The target is a YHS domain-containing (seleno)protein, or possibly one domain of it, from an uncultured Ruegeria species. Its binding site combines helical surfaces with neighboring loops, and the binder was an antibody Fv, numbered here sequentially along each chain. All structures and binding changes below are a model's predictions, not laboratory observations.

Target sequence: MFYTANGLAVSGYDAVTYFKIGTPMPGKPDISLMWKGAVWRFASEENRDRFERNPRAFAPQFGGYCAYAMVQGLLSSTDPRAWQIVDGKLYLTHSATIERVWKQNVSQNIREAEGHWPQVLYH

Starting antibody: VH: EVQLVQSGRGLVRPGGSLRLSCAASGFTFSRYLMSWVRQGPGMGLEWVSTISLSGGRSYYVDSVKGRFTISRDNSKDTLFLHMTSLRAEDTAVYYCAKLTVDYLSGSLTASWGQGTLVTVSS VL: DIVMTQSPSTLSASVGDRVTITCRASQSDDPYPAWYQQKPGKAPKLLMYKSSTLQTGVPSRFSGSGSGTEFTLTISSLQTDDFATYYCQKNLFTFYTFGPGTKVEIK

The predicted pose of the binder on its target:
């Protein structure tokens, strides 16, 4: 299950641009696809095609819920501009403030968040 | 109903130690973050510490780091604050608090203990 | 970290007055601010959350507005039960920050 804002994964931002150009970019409403119960928007048709061929390569970890909240065993919304790629995996956080806290101990944060995901969805 | 029942008041000399306790009931204790919030005489509310569900992580206001330790015993539904190297500035009413936010909906509930007065004086 | 201010620090008012209390935060990233009322010798009482949602049992003369870095609490017609200290609070997971408080006193 992915976190959505108004049915949109990553709040309508293009999940591919984080990897390709290192920048969050809004997707266009008419360049989209449905995957795993969410609408994914893209800045270009090339990016949509890249995502469609291998969605798991670009989808955010923890369903796109806040990675730092996941450390605490909590579900929270995310800001697409508060992000980090670690070892080829995309992590989103709630805000710039939480992004700074998340980055202070990334390896331990990832390990602890993984201990709660996906069980947190069922409680 | 949620109930948080705290230990009685404490009088301690500067440099001394004290352990506060808070007995919880009416909710599944291990599923919630728990906090301590204090209020000095004539002062505002100050968050002191928060502990994670399992007790594996703890967070403190800067002024108490290295001196205070928050802990929990989930088998006895009890929250603790162990205070050492106490200073006059630590004199306050200490509240045990369950400040629960649903970060998807924004709904919030708050439950408070009755408060424990800690006086640090010579 | 998050710095919170409130204005005014003390407010003198009469029964029936309209009062407004302002809270400002250094960061705009908490969508779920709250307001508490506290009377002497008592634990704080949650008054409202999500900027403007009243807790059950809170009279409709209380209202709130704002988002991001600025929030207001308004009492449309002050009653004797409303003389108290009011705190805003921001919650961001493990970060709990209270404003310094606004004391509402009888004039």
């Amino acid at each position: 299950m992915f976190y959505t804002a108004n049915g949109l994964a990553v709040s309508g931002y293009d999940a591919v641009t984080y990897f390709k150009i290192g920048t969050p970019m809004p997707g266009k409403p008419d360049i989209s696809l449905m995957w795993k119960g969410a609408v994914w928007r893209f800045a270009s048709e090339e990016n949509r095609d890249r995502f469609e061929r291998n969605p798991r390569a670009f989808a955010p970890q923890f369903g796109g819920y806040c990675a730092y909240a996941m450390v605490q065993g909590l579900l929270s919304s995310t800001d697409p501009r508060a992000w980090q790629i670690v070892d080829g995996k995309l992590y989103l956080t709630h805000s710039a403030t939480i992004e700074r806290v998340w980055k202070q101990n990334v390896s331990q944060n990832i390990r602890e968040a993984e201990g709660h995901w996906p069980q947190v969805l069922y409680h | 109903e949620v109930q948080l029942v705290q230990s009685g008041r404490g009088l301690v000399r500067p440099g001394g130690s004290l352990r506060l306790s808070c007995a919880a009931s009416g909710f599944t204790f291990s599923r919630y973050l728990m906090s301590w919030v204090r209020q000095g005489p004539g002062m505002g509310l100050e968050w002191v510490s928060t502990i994670s569900l399992s007790g594996g992580r703890s967070y403190y206001v800067d002024s108490v780091k290295g001196r205070f330790t928050i802990s929990r015993d989930n088998s006895k539904d009890t929250l603790f604050l162990h205070m050492t190297s106490l200073r006059a500035e630590d004199t306050a009413v200490y509240y045990c608090a369950k400040l629960t936010v649903d970060y998807l909906s924004g709904s919030l509930t708050a439950s408070w203990g009755q408060g424990t007065l800690v006086t640090v004086s010579s | 970290d998050i710095v919170m201010t409130q204005s005014p620090s003390t407010l003198s008012a009469s029964v029936g007055d309209r009062v407004t209390i302002t809270c400002r935060a250094s960061q705009s990233d908490d969508p779920y601010p709250a307001w508490y009322q506290q009377k002497p010798g008592k634990a704080p009482k949650l008054l409202m959350y999500k900027s403007s949602t009243l807790q059950t049992g809170v009279p409709s003369r209380f209202s709130g507005s704002g988002s991001g870095t600025e929030f207001t609490l308004t009492i449309s017609s002050l009653q004797t039960d409303d003389f108290a200290t009011y705190y805003c609070q921001k919650n961001l997971f493990t970060f709990y920050t209270f404003g310094p408080g606004t004391k509402v006193e009888i004039k």

At the outset, the heavy chain reached from the target's Y3 and Y65 across to E112, while the light chain covered much of the region from H94 to V101. Each design was built on the incumbent, the best design so far.

Judged against the starting antibody, heavy-chain L53M conferred improved predicted binding. In CDR-H2, leucine had only grazed the target's Q72, whereas methionine settled against G73. Glycine leaves the backbone exposed, and a longer, flexible side chain could probably reach it more easily. This design became the incumbent.

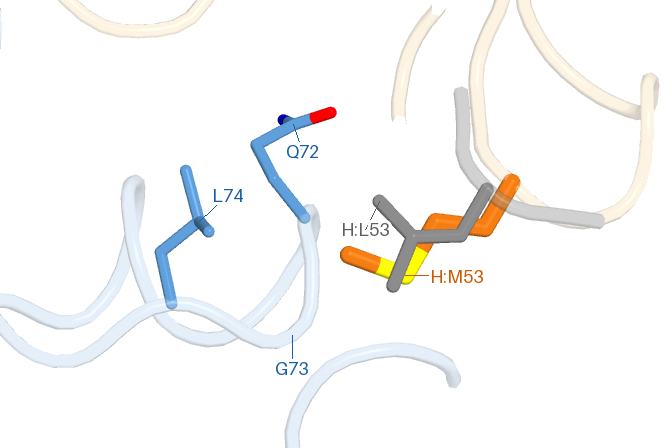
Heavy-chain L53M beside target Q72, G73 and L74, with the old side chain in gray, the new one in orange and target residues in blue. Here and below, any dashes link polar atoms that lie close in one sampled model; only those that persist from model to model count as bonds in the text.

Heavy-chain L104I + light-chain L92F made the modelled binder stick less tightly. In CDR-H3, isoleucine kept leucine's contacts with target Y3, Y65, L75 and S76 and added S77. In CDR-L3, phenylalanine kept target I98 and added T97. Elsewhere, light-chain D30 lost a backbone hydrogen bond to target H94. Touching more residues did not help, and neither mutation could be blamed alone.

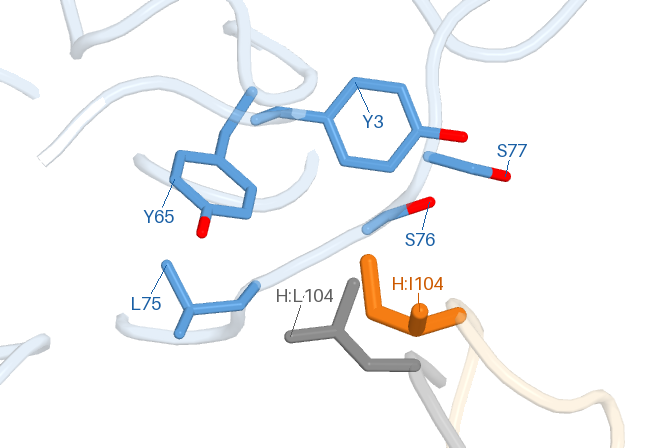
Heavy-chain L104I with target Y3, Y65, L75, S76 and S77.

Light-chain F95M versus the incumbent came out weaker in the prediction. This CDR-L3 phenylalanine had rested on the target's helical I98 and V101, but methionine merely brushed I98, and the light-chain D30 bond to target H94 again disappeared. A flat ring probably covered this hydrophobic patch better than a slender chain.

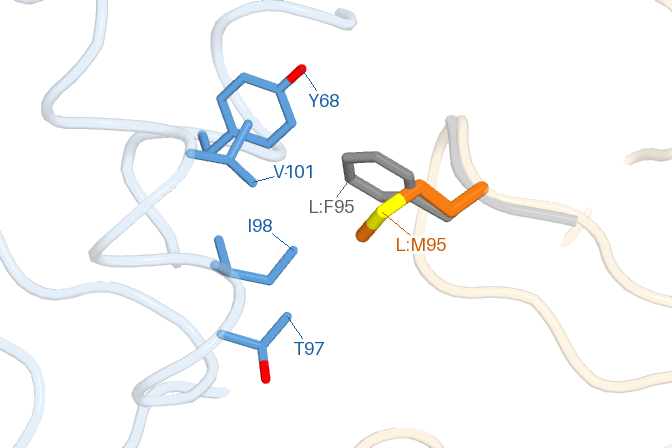
Light-chain F95M with target Y68, T97, I98 and V101.

When light-chain F95I was compared with the incumbent, its computed binding was worse. Isoleucine made no lasting target contact. Light-chain Q27 also lost its hydrogen bond to target T97, and light-chain F93 lost touch with Y68. Hydrophobicity alone seemed insufficient at position 95.

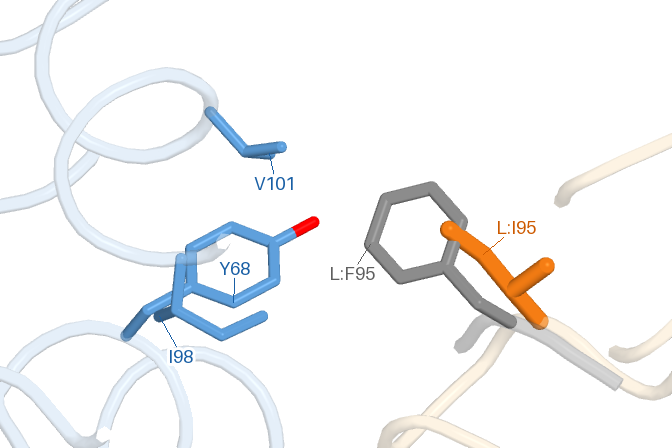
Light-chain F95I with target Y68, I98 and V101.

The light-chain L92T design was expected to lose affinity. Both side chains touched target I98, so the contacts did not explain the drop. Smaller, more polar threonine may simply have been a poorer partner for an isoleucine.

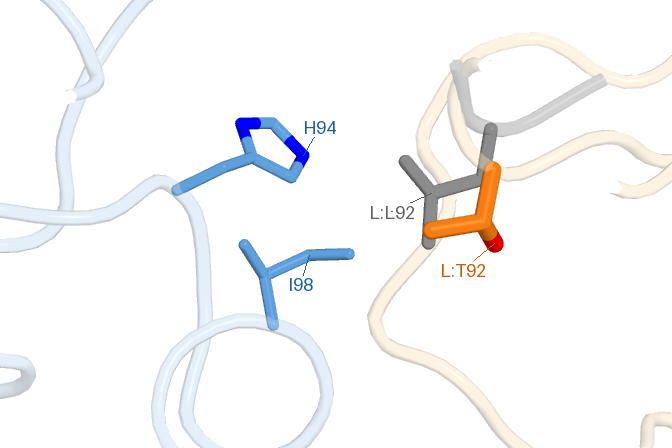
Light-chain L92T with target H94 and I98.

Against the incumbent, heavy-chain M53N conferred diminished predicted binding. Methionine's contact with target G73 gave way to glancing touches on Q72 and G73. Asparagine, like the original leucine, is shorter than methionine, which supported the idea that reach mattered here.

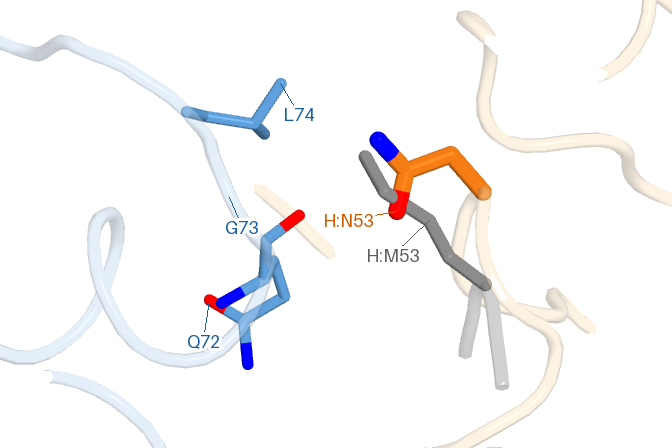
Heavy-chain M53N with target Q72, G73 and L74.

Put simply, light-chain F93Y + T94V made the binder stick more tightly in the model. In CDR-L3, tyrosine kept phenylalanine's contacts with target C66, Y68, A69, S76 and I98, traded H94 for L74, and added a hydrogen bond to S76. Valine stayed against target Q72 but gave up threonine's hydrogen bond to Y68, a residue that light-chain F95 now touched. The light-chain D30 bond to H94 was lost here too, so it was evidently dispensable. The tyrosine's new bond may have helped, but the mutations were not tested separately. Both were carried forward.

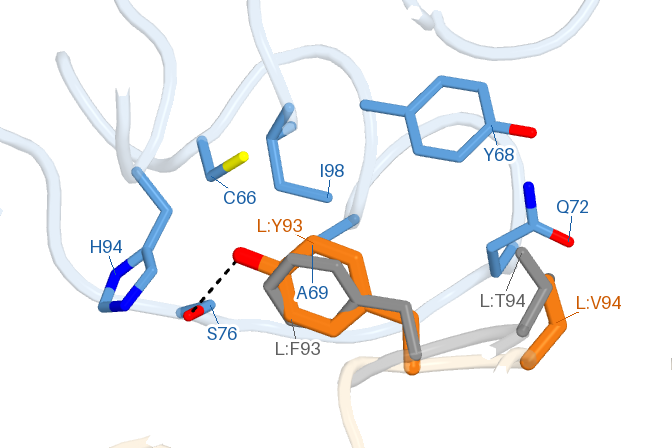
Light-chain F93Y + T94V with target C66, Y68, A69, Q72, S76, H94 and I98.

Heavy-chain R57T versus the incumbent was predicted to be much weaker. This CDR-H2 arginine had lain against target V71 and E112, hydrogen-bonded to N109 and formed a salt bridge with E112. Threonine scarcely reached E112, and heavy-chain M53 lost its contact with G73. A short side chain apparently could not span the gap to these helical residues.

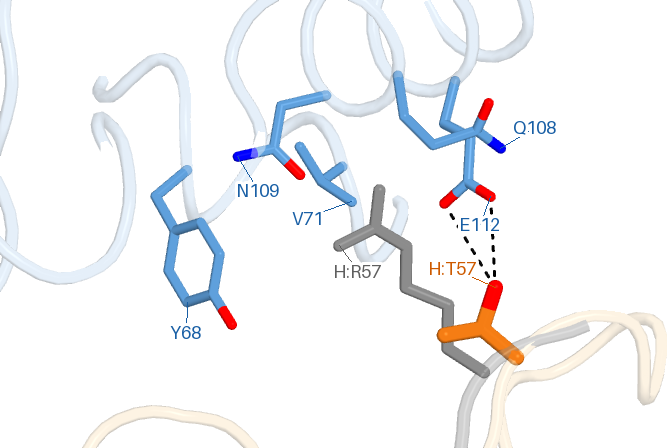
Heavy-chain R57T with target Y68, V71, Q108, N109 and E112.

The computed binding of heavy-chain L99F was judged about equivalent to the incumbent's. Neither side chain at this CDR-H3 position made a stable target contact, so the ring probably had nothing to add. The incumbent stayed.

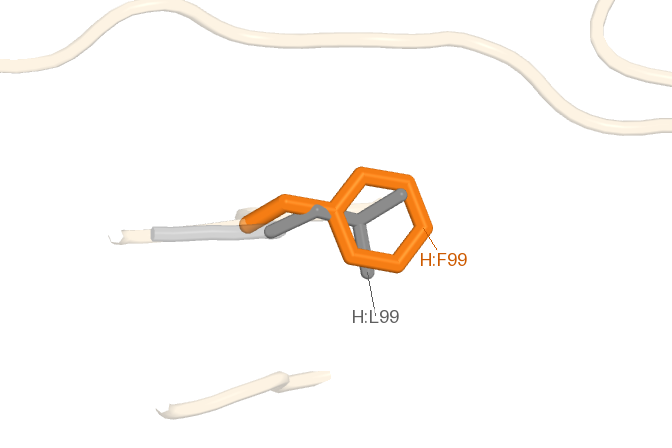
Heavy-chain L99F, with no target residue close enough to be drawn.

The light-chain F95W design was expected to gain affinity. Tryptophan touched target Y68 and V101, just as phenylalanine had in the incumbent. With the partners unchanged, the likely explanation was fuller coverage by a broader ring, consistent with the earlier setbacks for methionine and isoleucine. This became the new incumbent.

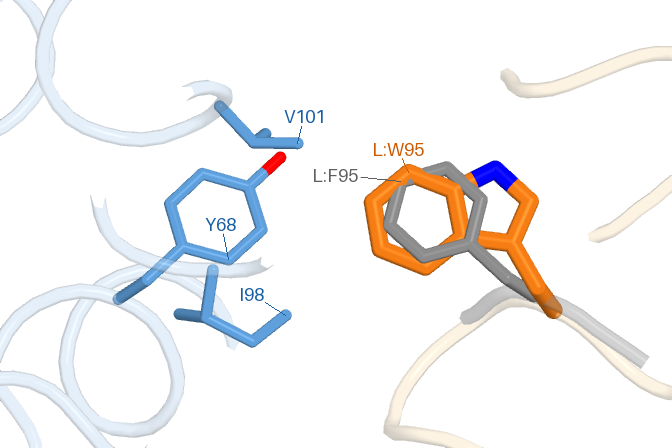
Light-chain F95W with target Y68, I98 and V101.

Heavy-chain R57Y + L104M conferred little change in predicted binding. Tyrosine gave up the salt bridge but lay against target V71, Q108 and E112, hydrogen-bonding to N109 and to the backbone of Q108 and N109. Methionine kept all of leucine's partners. Heavy-chain S54 gained a hydrogen bond to target E112, while light-chain D29 lost one to T97. A large, polar side chain may therefore stand in for arginine, although the paired mutation could have masked a cost. Neither was kept.

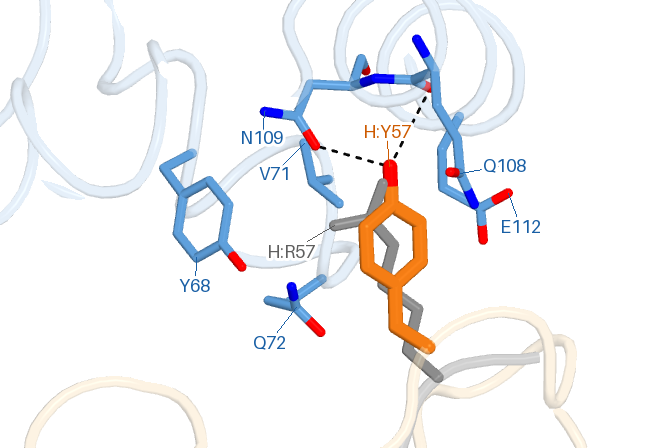
Heavy-chain R57Y with target Y68, V71, Q72, Q108, N109 and E112.

Light-chain Y93V made the modelled binder stick far less tightly. Of tyrosine's partners, valine retained only target A69 and I98, and the hydrogen bond to S76 vanished. Heavy-chain Y103 also lost target L74, and light-chain D29 lost its bond to T97. The ring seemed both to fill a central space and to support its neighbors.

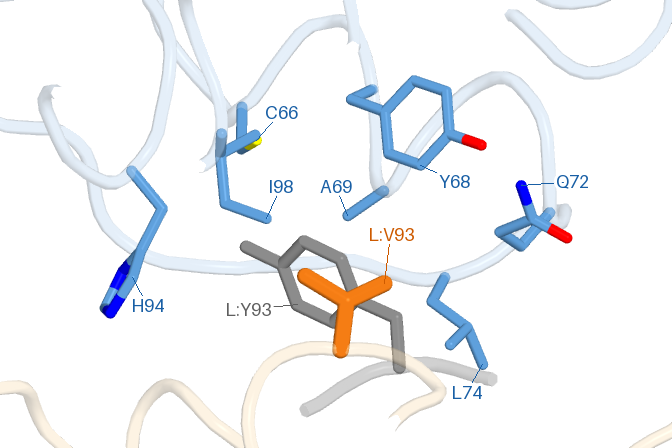
Light-chain Y93V with target C66, Y68, A69, Q72, L74, H94 and I98.

Heavy-chain R31F versus the incumbent was roughly equivalent in the prediction. The CDR-H1 arginine had hydrogen-bonded to H123, the last residue of the target sequence, whereas phenylalanine found no consistent contact. That bond, perhaps exposed and mobile, appeared to be worth little. The mutation was not kept.

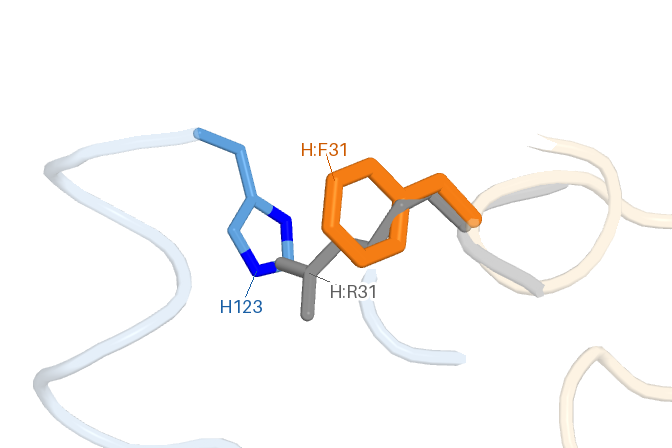
Heavy-chain R31F with target H123.

Heavy-chain Y59R + light-chain L92R was judged far worse than the incumbent in computed binding. The CDR-H2 tyrosine had hydrogen-bonded to target Y68 and Q72, and its replacement held no regular contact. Light-chain R92 still touched target I98, but brought a charge beside a hydrophobic residue. Either mutation, or both, could have caused the loss.

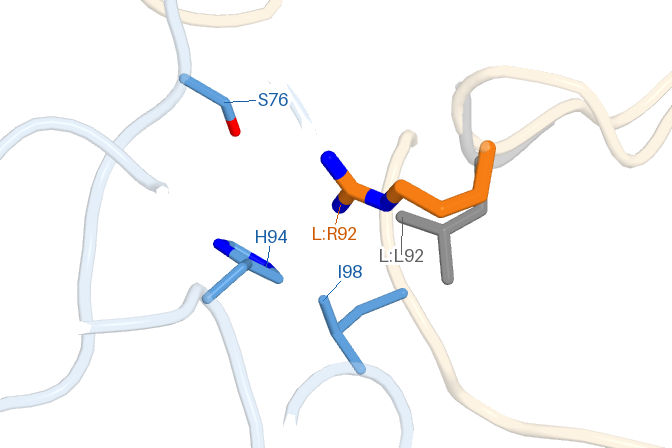
Light-chain L92R with target S76, H94 and I98.

The best design overall carried heavy-chain L53M and light-chain F93Y + T94V + F95W. It was predicted to bind far better than the starting antibody, with a confidently modelled interface.

Final antibody: VH: EVQLVQSGRGLVRPGGSLRLSCAASGFTFSRYLMSWVRQGPGMGLEWVSTISMSGGRSYYVDSVKGRFTISRDNSKDTLFLHMTSLRAEDTAVYYCAKLTVDYLSGSLTASWGQGTLVTVSS VL: DIVMTQSPSTLSASVGDRVTITCRASQSDDPYPAWYQQKPGKAPKLLMYKSSTLQTGVPSRFSGSGSGTEFTLTISSLQTDDFATYYCQKNLYVWYTFGPGTKVEIK

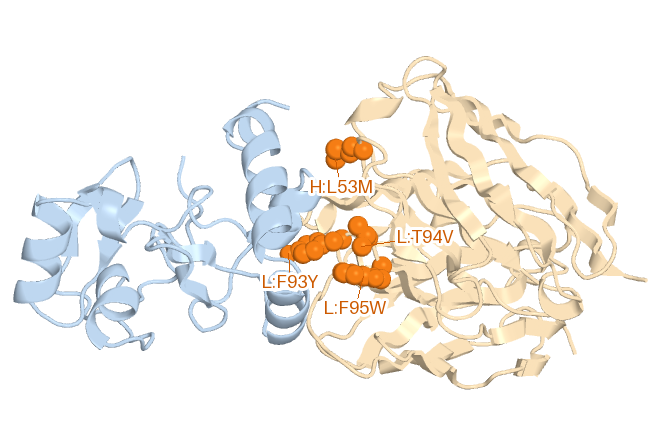
The final complex, with the target in pale blue, the binder in pale orange and the side chains that differ from the start as orange spheres.

For this target, the predictions favor an aromatic core in CDR-L3: tyrosine at light-chain 93, nestled among target C66, Y68, A69, L74 and I98 and hydrogen-bonded to S76, and tryptophan at 95, covering Y68 and V101. Beside them, they favor leucine at 92 against target I98 and, in combination with the tyrosine, valine at 94 against Q72.

On the heavy chain, they favor methionine at 53 to reach target G73, and a long, hydrogen-bonding side chain such as arginine at 57 for N109 and E112. Heavy-chain Y59, Y103 and L104 and light-chain D29 complete the modelled interface, though none was tested alone, while the changes tried at heavy-chain 31 and 99 made little difference. The predictions argue against non-aromatic replacements at light-chain 93 and 95, and against short polar side chains at heavy-chain 53 and 57 or light-chain 92.